The target is the ubiquitin-like-conjugating enzyme ATG10 from Pichia angusta: MKENVFENNVAQLAHYIRHKCTNVRTERTVIFALACRDNIQLEIVVFYHQTYAAPLLTFRIWQLQVSDDIETRRLVFDQTLIDKLVTRNGSLRVDRRVDPAITLVDHPVLGKPFYQLHPCQSAQLLEDVALQGPESLEFWWNFYSSVLI

The starting design is a 92-residue minibinder: METLEELLATLDPPSRELARKMFRHLRQAAEAAAAERGEYGKHFEFLFRGPDGRRRKRVEIDYEPLLRDFPSREEQDAFFVRLIRDFFRELQ

Co-folded model of the target and the binder:
Amino acid sequence: MKENVFENNVAQLAHYIRHKCTNVRTERTVIFALACRDNIQLEIVVFYHQTYAAPLLTFRIWQLQVSDDIETRRLVFDQTLIDKLVTRNGSLRVDRRVDPAITLVDHPVLGKPFYQLHPCQSAQLLEDVALQGPESLEFWWNFYSSVLI
Amino acid sequence: METLEELLATLDPPSRELARKMFRHLRQAAEAAAAERGEYGKHFEFLFRGPDGRRRKRVEIDYEPLLRDFPSREEQDAFFVRLIRDFFRELQ
């Protein structure tokens, strides 16, 4: 996907993401969002990666606790938890060979450890053939977010 | 070093109750962080609400440097008390 397609449609994508996420906000061309399931909160960051020439979905995991009207969250880096998320969502995906790899990286924008969903070449080709506007980003988001939420 | 009791003496009853809860949660997170073997799992975020629910403050604590820089329980407690005092000053 070309950078100008992403940049011109960031606001529409941010609005669309609200179907699964809360606290969605945009700073320049970076989208921030939260998704909660059970006692887990995903801190999601979407941005365009120059070298991959693609948007990336990155995330961190927080364990939540609410007690005495105090909300506490603890940042965790736990591969078992990721494996559970992927396994739970995997039953909804037809071909697991196209599932994106998840790796821990230093975030290129934020300079902090984040998990990264690697761009899937097959999914990117489907996007490029089918759509060029905001619908291409919605397809992209649905494909990658379904791995986690 | 200000103690929790000295801070509580300056607060009205609803604020005293809130301050006790805040201190307990800050201390419990410190104990959980101290029990964690690696450097991960020591970064916490708290959302504290004032007694009327109108003012909210988000506090982020990395307990790794905190426990290193304040190794005694007395020093940690003084840090937590100062944090709570500043919270109530900002509500006014």

The site centres on target residues Ser67 to Phe77. The binder's first strand pairs with the backbone of target Glu71, Arg73 and Leu75, its second helix meets target Ser67, Asp68 and Ile70, and a loop reaches target Phe77. All structures here are computed rather than measured, as is every gain, loss or tie. Each trial alters the parent, meaning the best binder so far.

Q: Binder Gly41, in the loop, only grazes target Arg74 and Leu75. Would G41W strengthen the predicted grip?

A: No, the modelled grip weakens, and Gly41 stays. Trp41 rests against target Phe77 and makes a backbone hydrogen bond to Arg74. These contacts do not explain the loss; perhaps the loop needs glycine's flexibility.

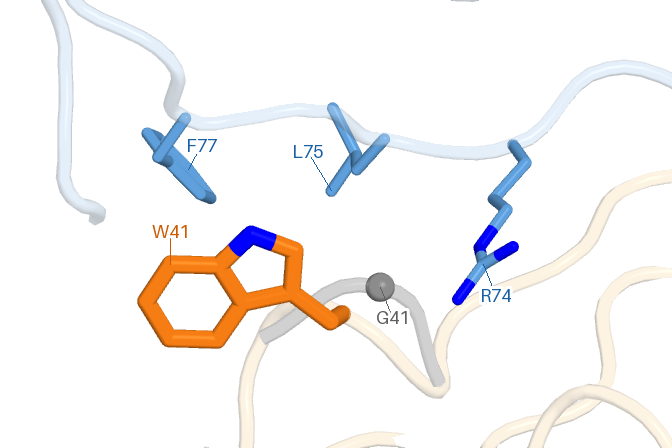
G41W is shown with the old residue in gray, the new side chain in orange, and target Arg74, Leu75 and Phe77 in blue. Throughout, dashed lines are the polar contacts of just the one model drawn; the text goes by what most predictions agree on, which may be fewer bonds.

Q: Binder Met22, in the second helix, brushes target Ile70. Would M22V be expected to bind any differently from the parent?

A: Yes, slightly more weakly by prediction, so it is dropped. Val22 is just as marginal a neighbour of target Ile70. Its branching near the backbone may suit the helix less well.

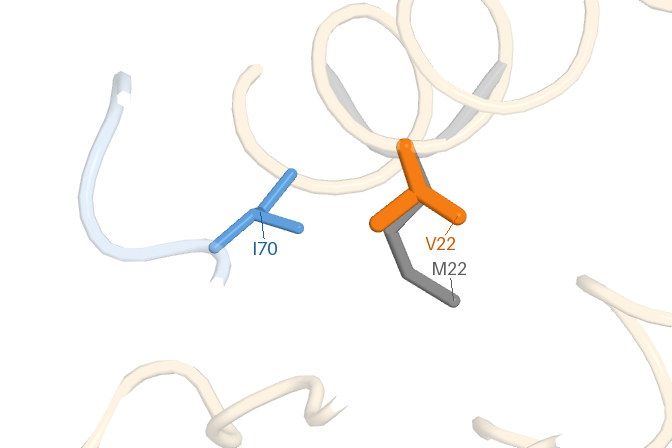
M22V is shown beside target Ile70.

Q: Binder His43, in the first strand, lies against target Trp62 and Leu75 and pairs with the latter's backbone. Might H43V be expected to bind more poorly?

A: No, predicted binding is similar, and the parent stands. Val43 preserves both packing and pairing, which suggests that neither requires the histidine ring.

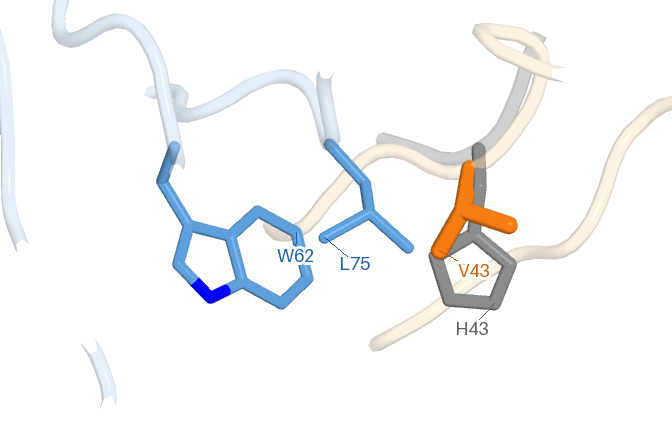
H43V appears with target Trp62 and Leu75.

Q: What happens to binding if that same histidine, next to target Trp62 and Leu75, takes the change H43E?

A: Predicted binding improves slightly, and this becomes the parent. Glu43 gives up target Trp62, keeps its hold on Leu75 and forms a salt bridge with target Arg60. That charge pairing, unavailable to valine, may supply the small gain.

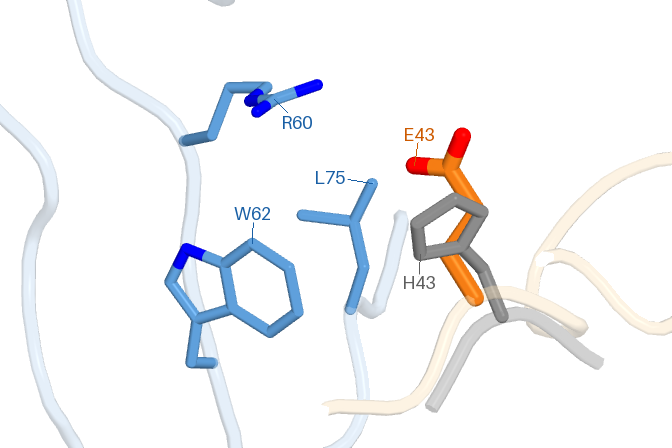
H43E is shown among target Arg60, Trp62 and Leu75.

Q: Binder Glu45, in the first strand, meets target Arg73 through backbone pairing, packing and a salt bridge. Does E45W retain, exceed or fall short of the parent's predicted binding?

A: It falls short and is set aside. Trp45 keeps the backbone pairing and lies against target Trp62 and Arg73, but cannot form the salt bridge. The bridge from binder Glu43 to target Arg60 also disappears. Extra bulk seems a poor trade for complementary charge here.

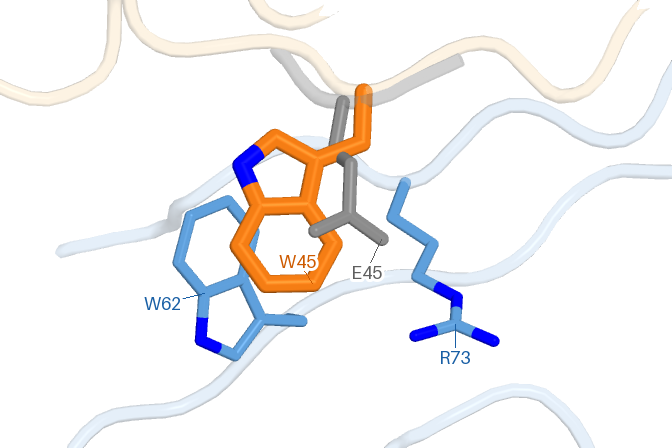
E45W is shown with target Trp62 and Arg73.

Q: Binder Phe46, in the first strand, sits against target Thr72. Should I prioritize F46H when choosing binders to make?

A: No, predicted binding falls sharply, and Phe46 stays. The variant cannot be placed reliably on the target, so its contacts offer no explanation. A more polar ring may disturb hydrophobic packing at the interface or within the binder.

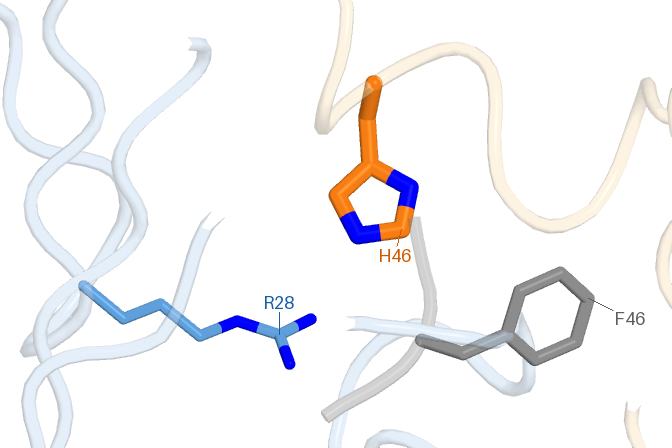
F46H is shown with target Arg28, with the old binder laid onto the new pose.

Q: Binder Arg49, further along that strand, forms a salt bridge with target Glu71. Would R49H strengthen the modelled grip?

A: No, predicted binding stays roughly where it was, and the change is not kept. His49 only skims target Asp69 and Glu71, and binder Glu43 loses its bridge to target Arg60. Neither salt bridge appears essential.

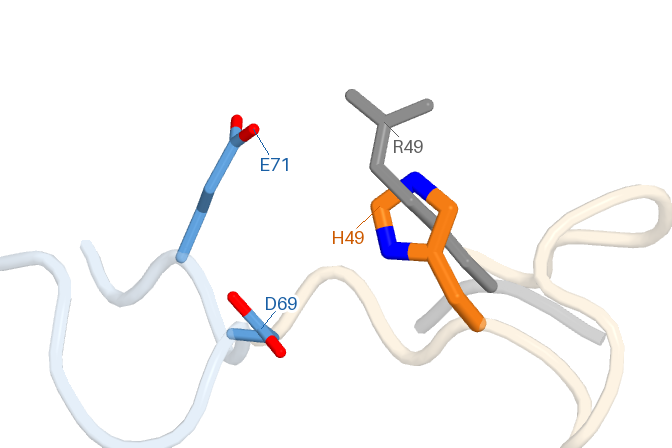
R49H appears near target Asp69 and Glu71.

Q: Binder Tyr40, in the loop, leans on target Phe77 and Pro113. Would Y40E be expected to bind any differently?

A: No, computed binding is essentially the same, so the parent stands. Glu40 finds no lasting partner, while binder Phe44 gains contact with target Thr72. The tyrosine's packing apparently adds little or is readily offset.

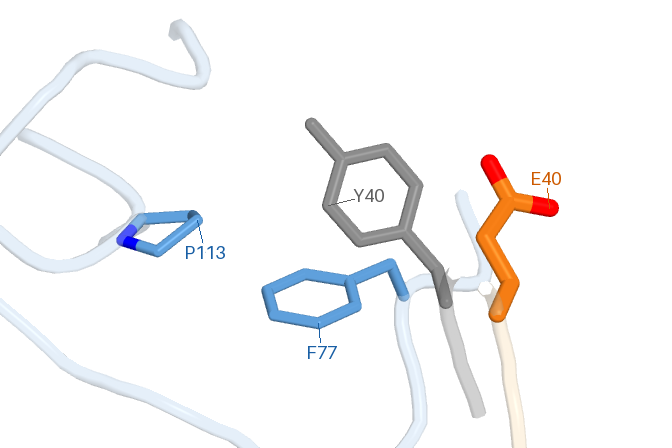
Y40E is shown with target Phe77 and Pro113.

Q: Binder Met22 still makes only glancing contact with target Ile70. Might M22F be expected to bind more poorly?

A: No, predicted binding is similar, and Met22 remains. Phe22 settles against target Ile70, but binder His25 loses its contact with target Ser67 and its hydrogen bond to Asp68. These effects may cancel.

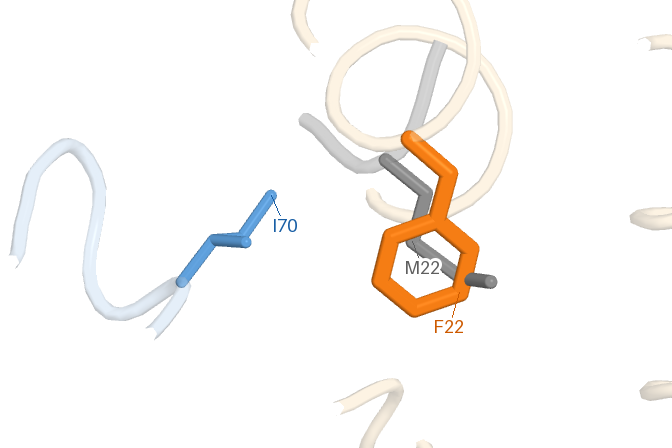
M22F appears beside target Ile70.

Q: Binder Phe44, in the first strand, lies along target Arg74. What happens to binding if we go with F44H?

A: It is predicted to get weaker, so the change is discarded. His44 still touches target Arg74, but that arginine loses its packing with binder Glu36 and its hydrogen bond to the backbone of binder Gly41. A larger, less polar ring may support the arginine better.

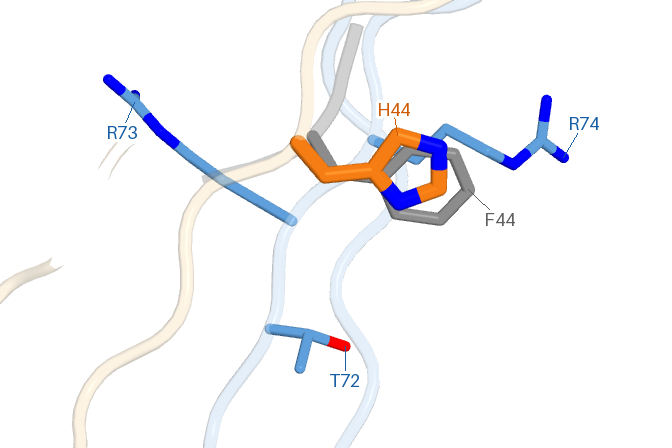
F44H is shown alongside target Thr72, Arg73 and Arg74.

Q: In the binder's second helix, His25 touches target Ser67 and Ile70 and hydrogen-bonds to Asp68. In its loop, Glu36 packs and forms a salt bridge with target Arg74. Binder Gln28 (helix) and Arg37 (loop) have no stable target contact. Does H25N/Q28P/E36G/R37P retain, exceed or fall short of the parent's predicted binding?

A: It retains it, and the parent is unchanged. Asn25 hydrogen-bonds to the backbone of target Ser67 and touches Ile70, while Pro28, Gly36 and Pro37 hold nothing on the target. Binder Tyr40 shifts to target Val76 and Asp78. Proline tends to disrupt helices, so a cost could be masking a benefit, but the changes cannot be separated here.

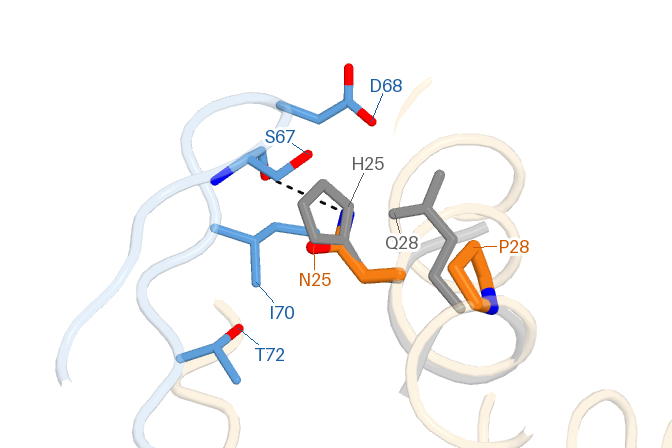
H25N/Q28P is shown with target Ser67, Asp68, Ile70 and Thr72.

Q: Binder Lys21, in the second helix, rests on target Asp68. Should I prioritize K21R?

A: There is no particular reason to: predicted binding is about unchanged, and Lys21 stays. Arg21 adds a hydrogen bond to the backbone of target Asp68, while binder His25 loses its own bond to that residue, plausibly an even exchange.

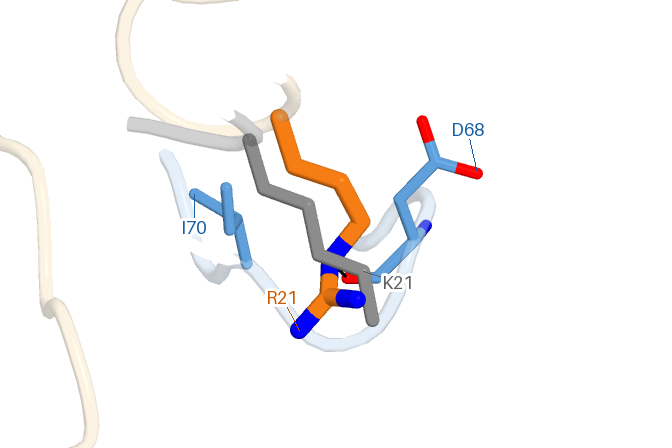
K21R appears with target Asp68 and Ile70.

Q: Binder His25 contacts target Ser67, Asp68 and Ile70, and binder Phe44 contacts target Arg74. Ala9 in the binder's first helix and Glu39 in its loop have no lasting target partner. Would A9E/H25N/E39L/F44W strengthen the modelled grip?

A: Yes, predicted binding strengthens, and all four changes pass into the parent. Asn25 hydrogen-bonds to target Asp68 and the backbone of Ser67 while still touching Ile70. Trp44 lies against target Arg74, and Glu9 and Leu39 make no persistent target contact. The asparagine's bonding or the broader ring could help, but this trial isolates neither.

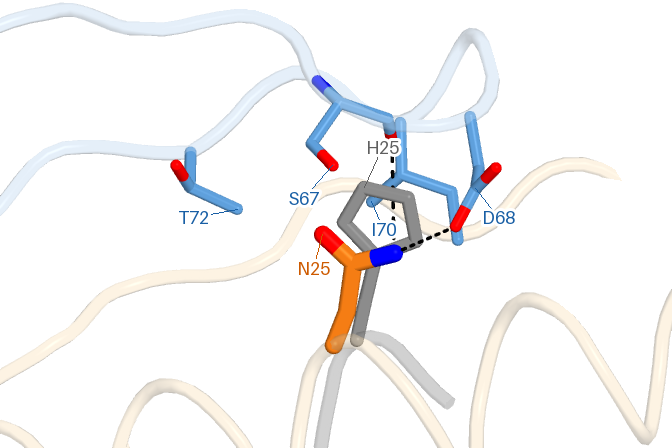
H25N is shown with target Ser67, Asp68, Ile70 and Thr72.

Q: Binder Tyr40 still leans on target Phe77 and Pro113. Would Y40D be expected to bind any differently from this parent?

A: Yes, more strongly by prediction, and it becomes the parent. Asp40 touches target Val76 and Phe77 and hydrogen-bonds to the Phe77 backbone. Binder Leu39 now covers target Phe77 and Pro113, and binder Gly41 pairs with the backbone of target Leu75. Target Arg74 loses its bonds to binder Glu36 and Gly41.

The short aspartate may let the loop settle closer and extend the strand pairing. Glutamate brings no gain here, suggesting that charge alone is insufficient, although its parent differs and lacks Leu39.

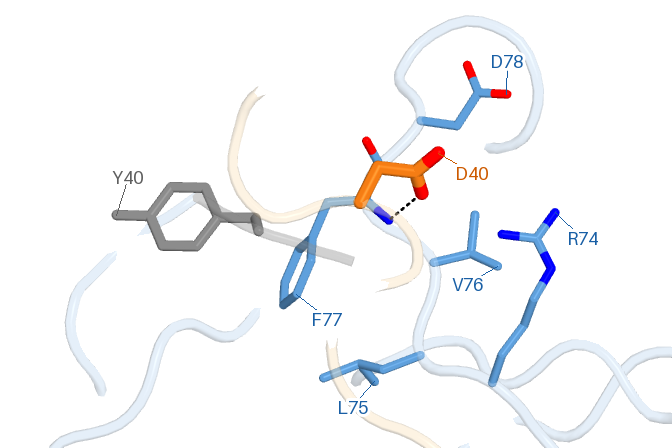
Y40D is shown with target Arg74 through Asp78, with the old binder laid onto the new pose.

Q: Binder Asn25 hydrogen-bonds to target Asp68 and the backbone of Ser67, and touches Ile70. Might N25H be expected to bind more poorly?

A: Yes, far poorer binding is expected, so Asn25 stays. His25 touches target Ser67 and Ile70 and bonds to Asp68, but lacks the Ser67 backbone bond. Binder Lys21 also loses target Asp68, and binder Leu39 leaves target Phe77 and Pro113. This single change isolates the value of Asn25 in this parent: its compact amide probably helps seat helix and loop together. The tie for H25N/Q28P/E36G/R37P suggests that the benefit depends on the surrounding sequence.

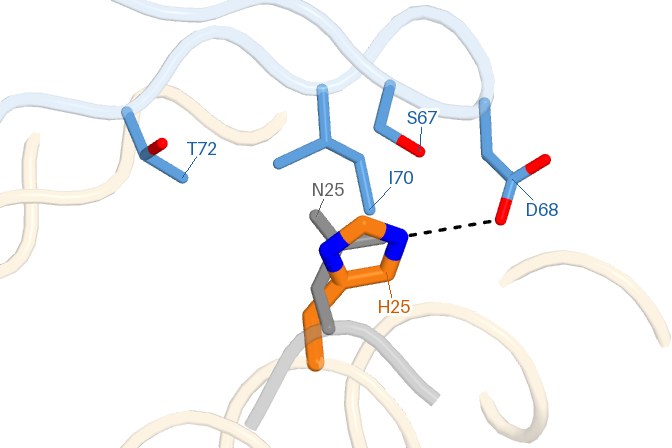
N25H is shown with target Ser67, Asp68, Ile70 and Thr72.

The best design overall carries A9E/H25N/E39L/Y40D/H43E/F44W, has a confidently modelled interface, and is predicted to bind far better than the start: METLEELLETLDPPSRELARKMFRNLRQAAEAAAAERGLDGKEWEFLFRGPDGRRRKRVEIDYEPLLRDFPSREEQDAFFVRLIRDFFRELQ

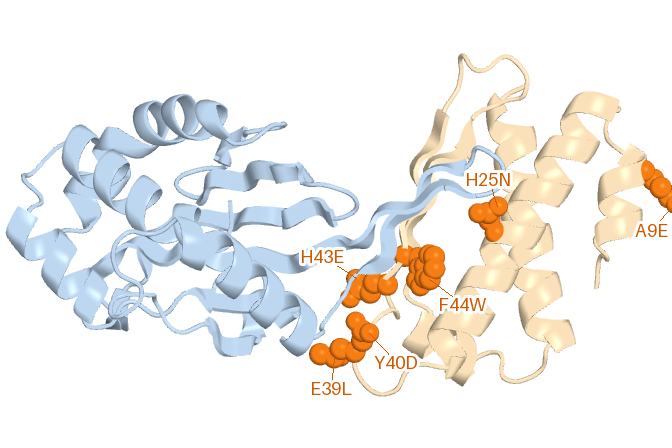
The final complex shows the target in pale blue and the binder in pale orange, with side chains that differ from the start as orange spheres.

For this target, the predictions favor a binder that pairs its backbone at positions 41, 43, 45 and 47 with target Leu75, Arg73 and Glu71. Along the binder's strand they favor phenylalanine or tryptophan at 44 against target Arg74, glutamate at 45 opposite target Arg73, and phenylalanine at 46 against target Thr72. Binder positions 43 and 49 are more tolerant, with a slight preference for glutamate at 43.

On either side of the strand, the predictions favor short polar side chains that reach the target's backbone: binder Asn25 to target Ser67, and binder Asp40 to target Phe77, with hydrophobic binder Leu39 alongside. They argue against histidine at binder positions 25, 44 and 46, tryptophan in place of Gly41 or Glu45 and, more mildly, valine at 22.